Nanobody substitutions at a helical face of RecX

A phenylalanine sits on one helix of the regulatory protein RecX from an Actinomycetes bacterium, among small and hydrophobic residues, with arginines and a glutamate nearby. Here a nanobody is varied against that surface. All structures and binding outcomes come from computation, and none is measured.

RecX sequence: MDDELAESALATITPEDELVRARALVDRKLISLRCDDREQSARRLVAYLRRRGYGGSIAFTVVSEALDLHDVQMDG

Starting nanobody: QVQLVETGGGLVQPGGSLRLSCTASGFTDSIAFLTWYRQAPGKQRELVAVIGSDGDFTNYTDSVRGRFTISRDNTKNMVYLQMNSLKPEDTAVYYCNVFGSSSWGQGTQVTVSS

Predicted starting complex, target first:
Amino acid sequence: MDDELAESALATITPEDELVRARALVDRKLISLRCDDREQSARRLVAYLRRRGYGGSIAFTVVSEALDLHDVQMDG
Amino acid sequence: QVQLVETGGGLVQPGGSLRLSCTASGFTDSIAFLTWYRQAPGKQRELVAVIGSDGDFTNYTDSVRGRFTISRDNTKNMVYLQMNSLKPEDTAVYYCNVFGSSSWGQGTQVTVSS
Repeated sequence: MDDELAESALATITPEDELVRARALVDRKLISLRCDDREQSARRLVAYLRRRGYGGSIAFTVVSEALDLHDVQMDG
Repeated sequence: QVQLVETGGGLVQPGGSLRLSCTASGFTDSIAFLTWYRQAPGKQRELVAVIGSDGDFTNYTDSVRGRFTISRDNTKNMVYLQMNSLKPEDTAVYYCNVFGSSSWGQGTQVTVSS
């Protein structure tokens, strides 16, 4: 790892930045996902984000948005 | 096949409390999130509460925040909704479900009336 990349990795990552990154990851993953079942898709996308270190709040919000699952408003 | 059985509904006075239970069976994989929904007469089903697989994440719709508490017991494969300070507008059929699923149980009726 270059010293400059290590220094950039020490920069503060905001919750909004995490959300943007998670949405991008899910959008890309969804293109390659070959699954007809909405529950299975939701489970795989959540697992994908959790393997990348994203917490439950971001995973729930982002996957709900991506699969158009109703009535998820996250004020927390 | 996945089956969801809701229990614990009933008739209660405003300000009262109820504890709903849901048994989820037939799952072969880890469940990402468990949810409670409700459907009042003539209305669309709405999300009420959500809980993550190890209980590290919970969230609620605004109208129930501070009054309802979702919890789960993985040793018994159960999810609960503790409902306090019940109001007439909480009257509905309550359903539990697995995140993303389109299969529903019969639900349990909650009626809040003076």

Numbering runs sequentially along each chain, without an antibody scheme. Residues are the nanobody's unless assigned to RecX or the target. Each design is built on and compared with the working design, the best so far.

Design 1. Asp56Ser/Phe57Trp alters CDR2, where Asp56 grazes RecX Arg50 and Phe57 rests on RecX Gly56, Ser57 and Phe60. The design ranks worse. It has no reliable modelled pose, so contacts cannot show which substitution is responsible.

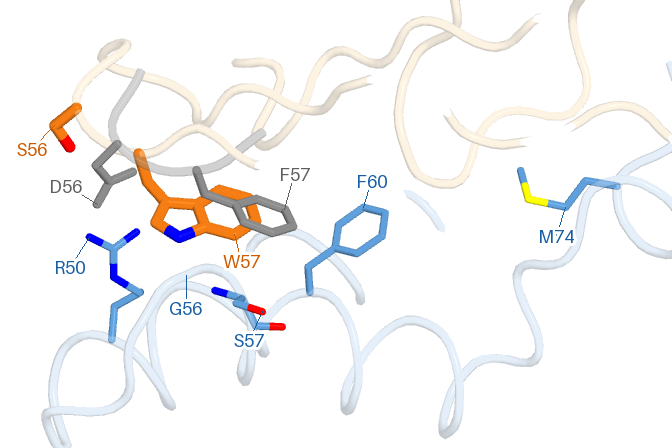
Asp56Ser/Phe57Trp near RecX Arg50, Gly56, Ser57 and Phe60, with old side chains gray, new ones orange and target residues blue. Throughout, dashed lines are the polar contacts of just the one model drawn; some don't hold up in repeat predictions, and the text doesn't count them.

Design 2. Phe57Trp/Ser101Lys/Ser102Glu combines the same ring substitution with two in CDR3, where both serines brush RecX Arg38 and Ser101 also brushes RecX Glu39. Predicted affinity rises, making this the working design. Trp57 keeps the old ring's partners, Lys101 lies against target Glu39, and Glu102 forms a salt bridge with target Arg38. A broader ring or complementary charges could explain the gain.

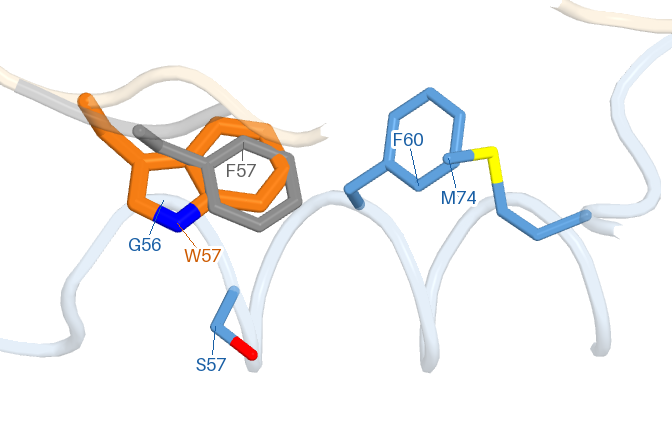
Phe57Trp beside RecX Gly56, Ser57, Phe60 and Met74.

Design 3. Lys101Ser reverses one substitution, removing the lysine from RecX Glu39. The design ranks better and is carried forward. Ser101 and Gly100 make backbone hydrogen bonds to RecX Arg38, while Glu102's salt bridge and Gly100's backbone bond to RecX Glu39 disappear. The lysine is evidently unnecessary, despite its opposite charge to the glutamate.

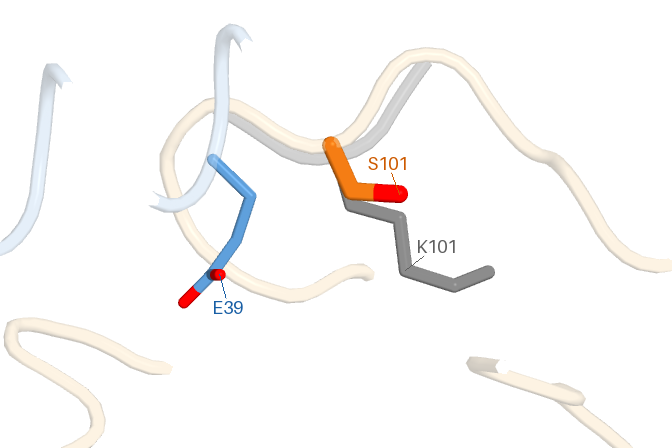
Lys101Ser beside RecX Glu39.

Design 4. Thr35Arg replaces a CDR1 residue in faint contact with RecX Phe60. Predicted affinity falls sharply, and no dependable pose emerges. A long, charged side chain probably fits poorly beside this hydrophobic patch.

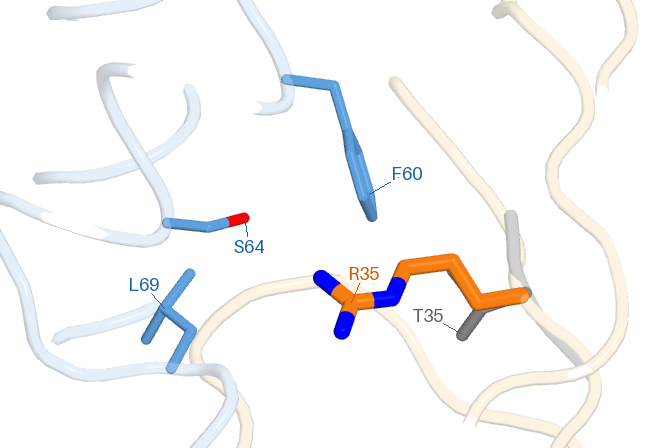
Thr35Arg overlaid on the earlier pose, near RecX Phe60, Ser64 and Leu69.

Design 5. Gly100Leu adds a side chain where the CDR3 backbone hydrogen-bonds to RecX Arg38. The design ranks far worse, with its placement uncertain. Glycine may let the loop approach closely or bend in ways other residues resist.

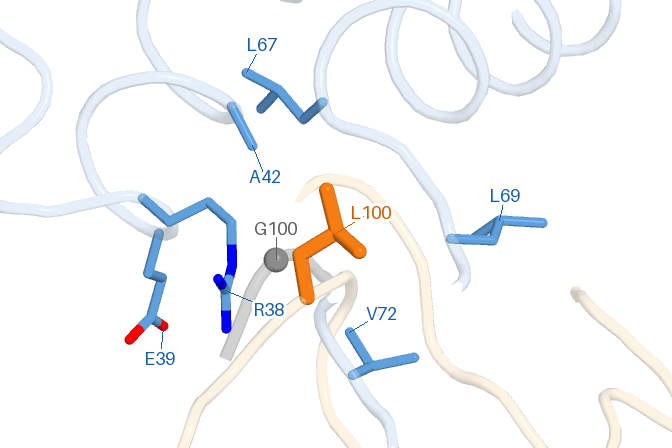
Gly100Leu near RecX Arg38, Glu39, Ala42 and Leu67.

Design 6. Ser30Tyr/Gly100Leu pairs that leucine with a substitution of CDR1 Ser30, which skims RecX Arg43. It is predicted to bind far worse. In a shifted pose, Tyr30 reaches target Arg43 and Ala47, and Leu100 meets target Ala42 and Leu67. Glu102 regains its salt bridge, but the backbone bonds from positions 100 and 101 to target Arg38 vanish. The new contacts apparently cannot compensate for disturbing CDR3.

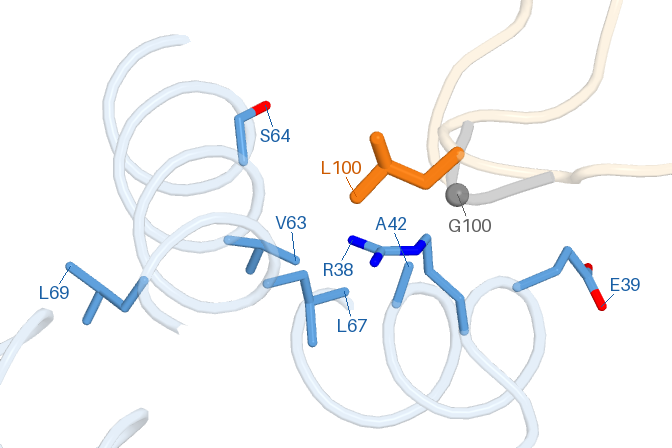
Gly100Leu among RecX Arg38, Ala42, Leu67 and Leu69.

Design 7. Ile31His/Asp56Ser changes a CDR1 and a CDR2 residue, neither in steady contact with RecX. The design ranks far worse and lacks a trustworthy pose. Contacts do not explain this. Asp56Ser also appears in design 1, but is never tested alone.

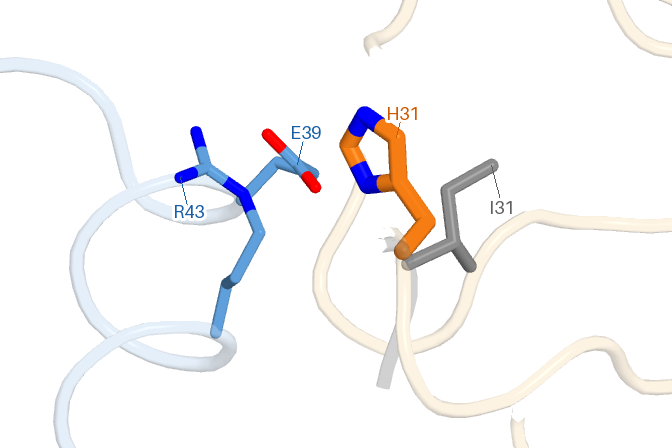
Ile31His overlaid on the earlier pose, near RecX Glu39 and Arg43.

Design 8. Gly100Gln puts a polar side chain on the glycine that bonds to RecX Arg38. Predicted affinity falls steeply, leaving the pose unresolved. Since glutamine and leucine both fare badly, space or backbone shape likely matters more than polarity.

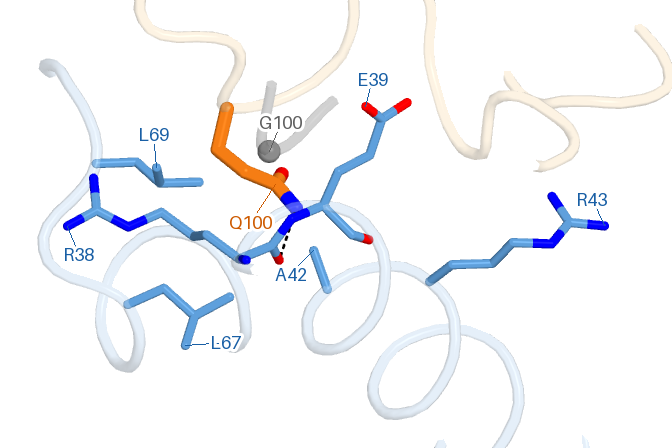
Gly100Gln near RecX Arg38, Glu39, Ala42 and Arg43.

Design 9. Phe33Trp/Gly100Glu enlarges the CDR1 ring that lies on RecX Val46, Gly56 and Phe60, and puts an acid at the glycine next to RecX Arg38. This ranks far worse, without a convincing pose. Losing glycine could account for that, so the tryptophan's effect stays unknown.

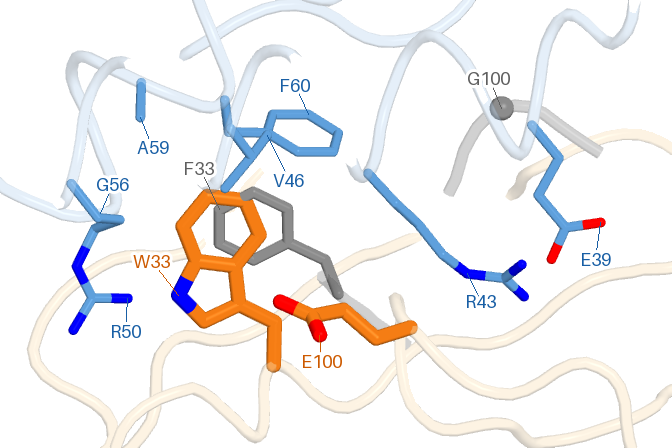
Phe33Trp/Gly100Glu near RecX Glu39, Val46, Gly56 and Phe60.

Design 10. Ser101Asn replaces the serine whose backbone bonds to RecX Arg38. The ranking is essentially unchanged, and serine stays. Asn101 only grazes target Glu39, Gly100 switches its backbone bond from target Arg38 to Glu39, and Glu102 recovers its salt bridge. These polar arrangements seem roughly interchangeable.

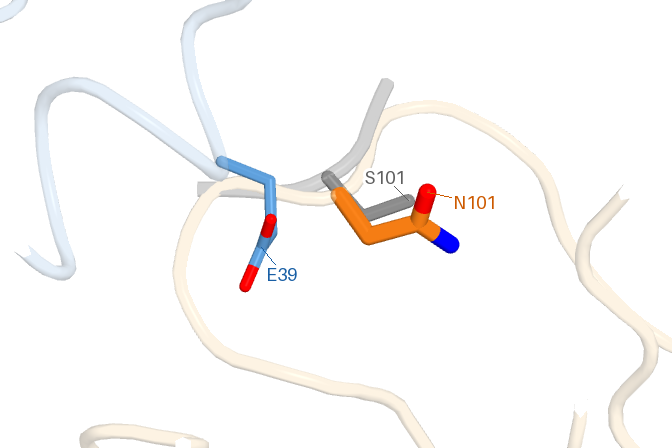
Ser101Asn beside RecX Glu39.

Design 11. Phe33Met/Asp54Phe exchanges the ring on RecX Val46, Gly56 and Phe60 for a flexible chain, and makes a CDR2 aspartate with no steady partner aromatic. Predicted affinity falls a long way, and the complex has no settled pose. Poorer hydrophobic packing or the loss of an acid could be responsible.

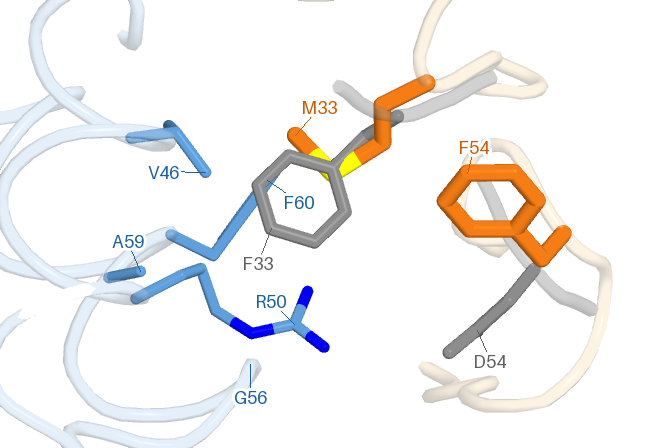
Phe33Met/Asp54Phe overlaid on the earlier pose, near RecX Val46, Arg50 and Phe60.

Design 12. Asp29Phe/Gly52Asp alters CDR1 and CDR2 positions that lack steady target contacts in the working design. The result is predicted to bind better and becomes the working design. Asp52 forms a salt bridge with RecX Arg50, while Phe29 finds no lasting partner. Ile31 and Ala32 settle against target Arg43, and Ile31 also against Ala47, as a few contacts elsewhere lapse. The salt bridge is a plausible cause, though Phe29 may help by reshaping CDR1.

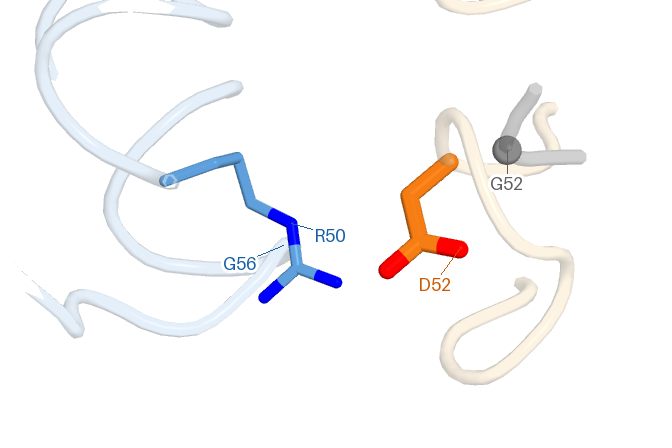
Gly52Asp near RecX Arg50 and Gly56.

Design 13. Glu102Asp shortens the CDR3 acid lying against RecX Arg38. Predicted affinity holds about level, and glutamate is kept. Asp102 scarcely reaches the arginine, suggesting that close packing here contributes little.

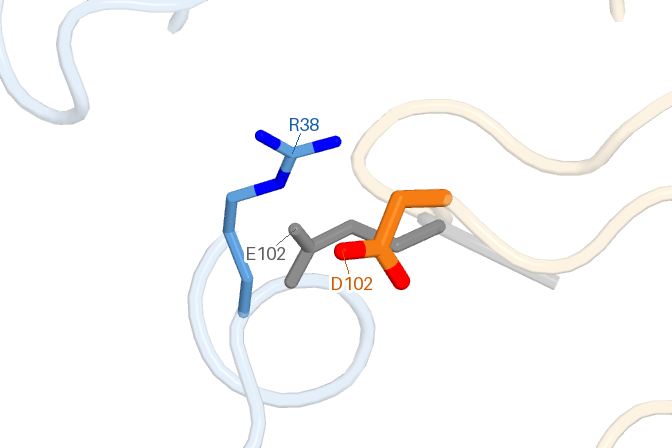
Glu102Asp beside RecX Arg38.

Design 14. Asp54Glu/Asn59Val changes two CDR2 residues: Asp54, now salt-bridged to RecX Arg50, and Asn59, which rests on RecX Met74. The design ranks far worse, and its pose is unreliable. The longer acid or the branched valine may disturb the local geometry.

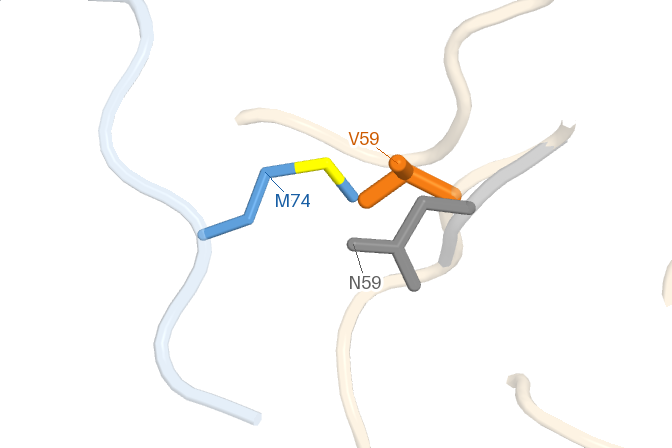
Asn59Val overlaid on the earlier pose, beside RecX Met74.

Design 15. Ala32Thr/Phe33Tyr/Trp57Tyr adds hydroxyl groups at three positions. Ala32 touches RecX Arg43; Phe33 touches RecX Val46, Arg50, Gly56, Ala59 and Phe60; and Trp57 covers RecX Gly56, Ser57 and Phe60. Predicted affinity falls. Thr32 adds target Val46, and Tyr57 keeps the same partners. Tyr33 hydrogen-bonds to the target backbone at Gly56 and Phe60 but loses Arg50 and Ala59. Burying a hydroxyl may cost more than those bonds repay, though no substitution is isolated.

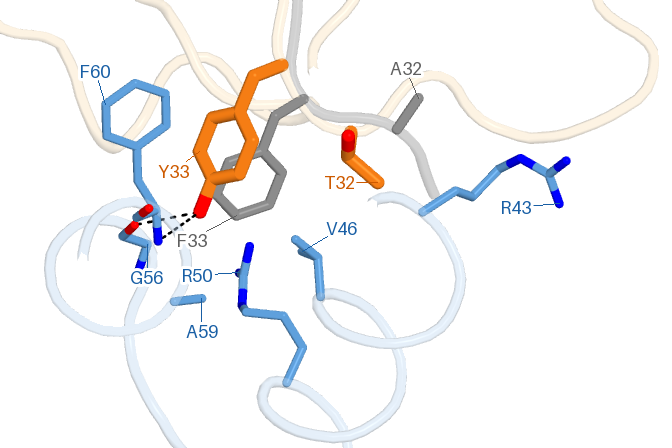
Ala32Thr/Phe33Tyr near RecX Arg43, Val46, Gly56 and Phe60.

Design 16. Asp54Ser/Ser101Phe replaces an acid paired with RecX Arg50 and a serine now resting on RecX Glu39. The design is predicted to bind worse. Ser54 makes only a hydrogen bond to the arginine, and Phe101 gains no new partner. Glu102's salt bridge returns, but Gly100's bond to target Arg38 goes. Weaker charge pairing or excess bulk may explain the decline.

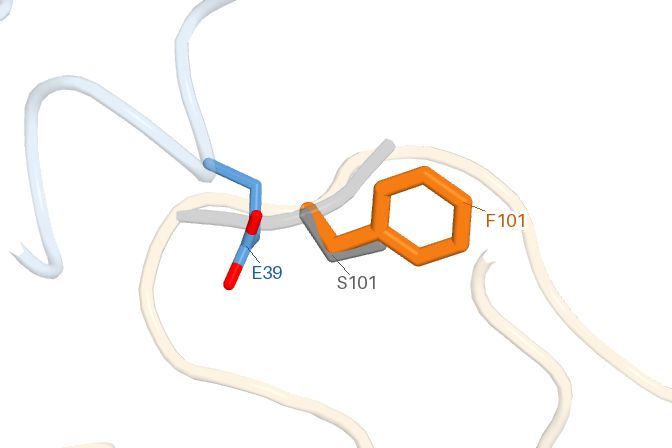
Ser101Phe beside RecX Glu39.

Design 17. Val98Pro/Phe99His/Glu102Lys reworks CDR3. Val98 touches RecX Glu39, Glu102 touches RecX Arg38, and Phe99 nestles among RecX Ala42, Val46, Phe60, Val63, Ser64, Leu69 and Val72. It ranks far worse, with no credible pose. A constrained backbone, a polar ring in a hydrophobic pocket and a positive charge beside arginine could each contribute.

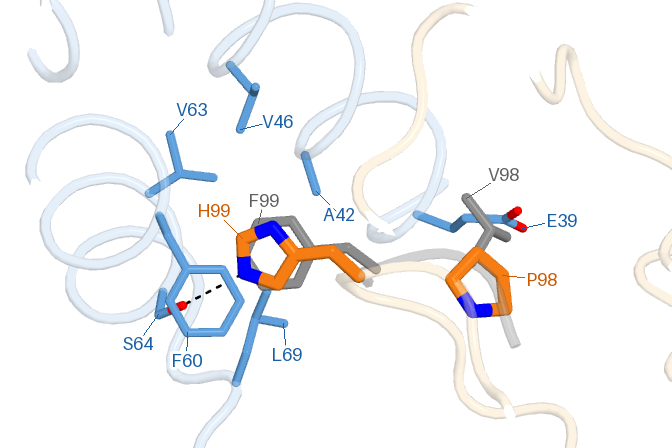
Val98Pro/Phe99His near RecX Glu39, Ala42, Phe60 and Leu69.

Design 18. Phe99Ile changes only the residue in that pocket. Predicted affinity falls. Ile99 retains RecX Ala42, Phe60 and Leu69 but loses the other partners, suggesting that the pocket needs the ring's size and shape as well as hydrophobicity.

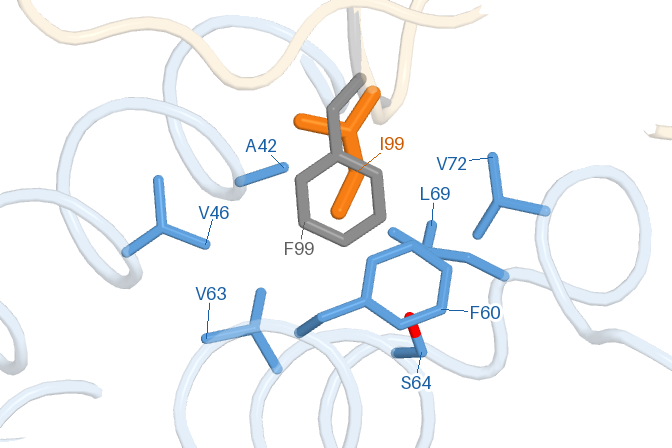
Phe99Ile among RecX Ala42, Val46, Phe60, Val63 and Leu69.

Design 12 is the best overall. It carries Asp29Phe/Gly52Asp/Phe57Trp/Ser102Glu, has a confidently modelled interface and is predicted to bind far better than the start.

Final nanobody: QVQLVETGGGLVQPGGSLRLSCTASGFTFSIAFLTWYRQAPGKQRELVAVIDSDGDWTNYTDSVRGRFTISRDNTKNMVYLQMNSLKPEDTAVYYCNVFGSESWGQGTQVTVSS

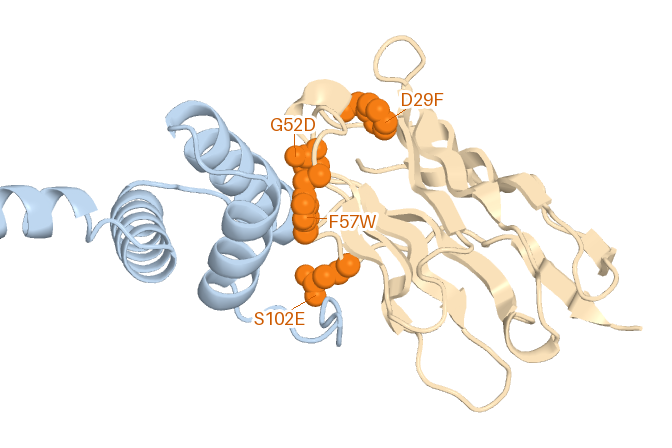
The final complex, with RecX pale blue, the nanobody pale orange and side chains that differ from the start as orange spheres.

The predictions favor an aromatic cluster around RecX Phe60: Phe99 filling the hydrophobic pocket, Phe33 beside target Val46, and Trp57 over target Gly56 and Ser57. Around it, they favor Asp52 and Asp54 facing target Arg50, glycine at 100, a small polar residue at 101, and an acid of either length at 102 near target Arg38. Support for the choices at 33, 52, 54 and 57, and for acidity at 102, comes from combined substitutions and is less certain. The predictions discourage replacing Gly100, shrinking Phe99, or placing arginine at 35 or lysine at 101. Extra contacts at the rim appear to be worth little if they displace CDR3.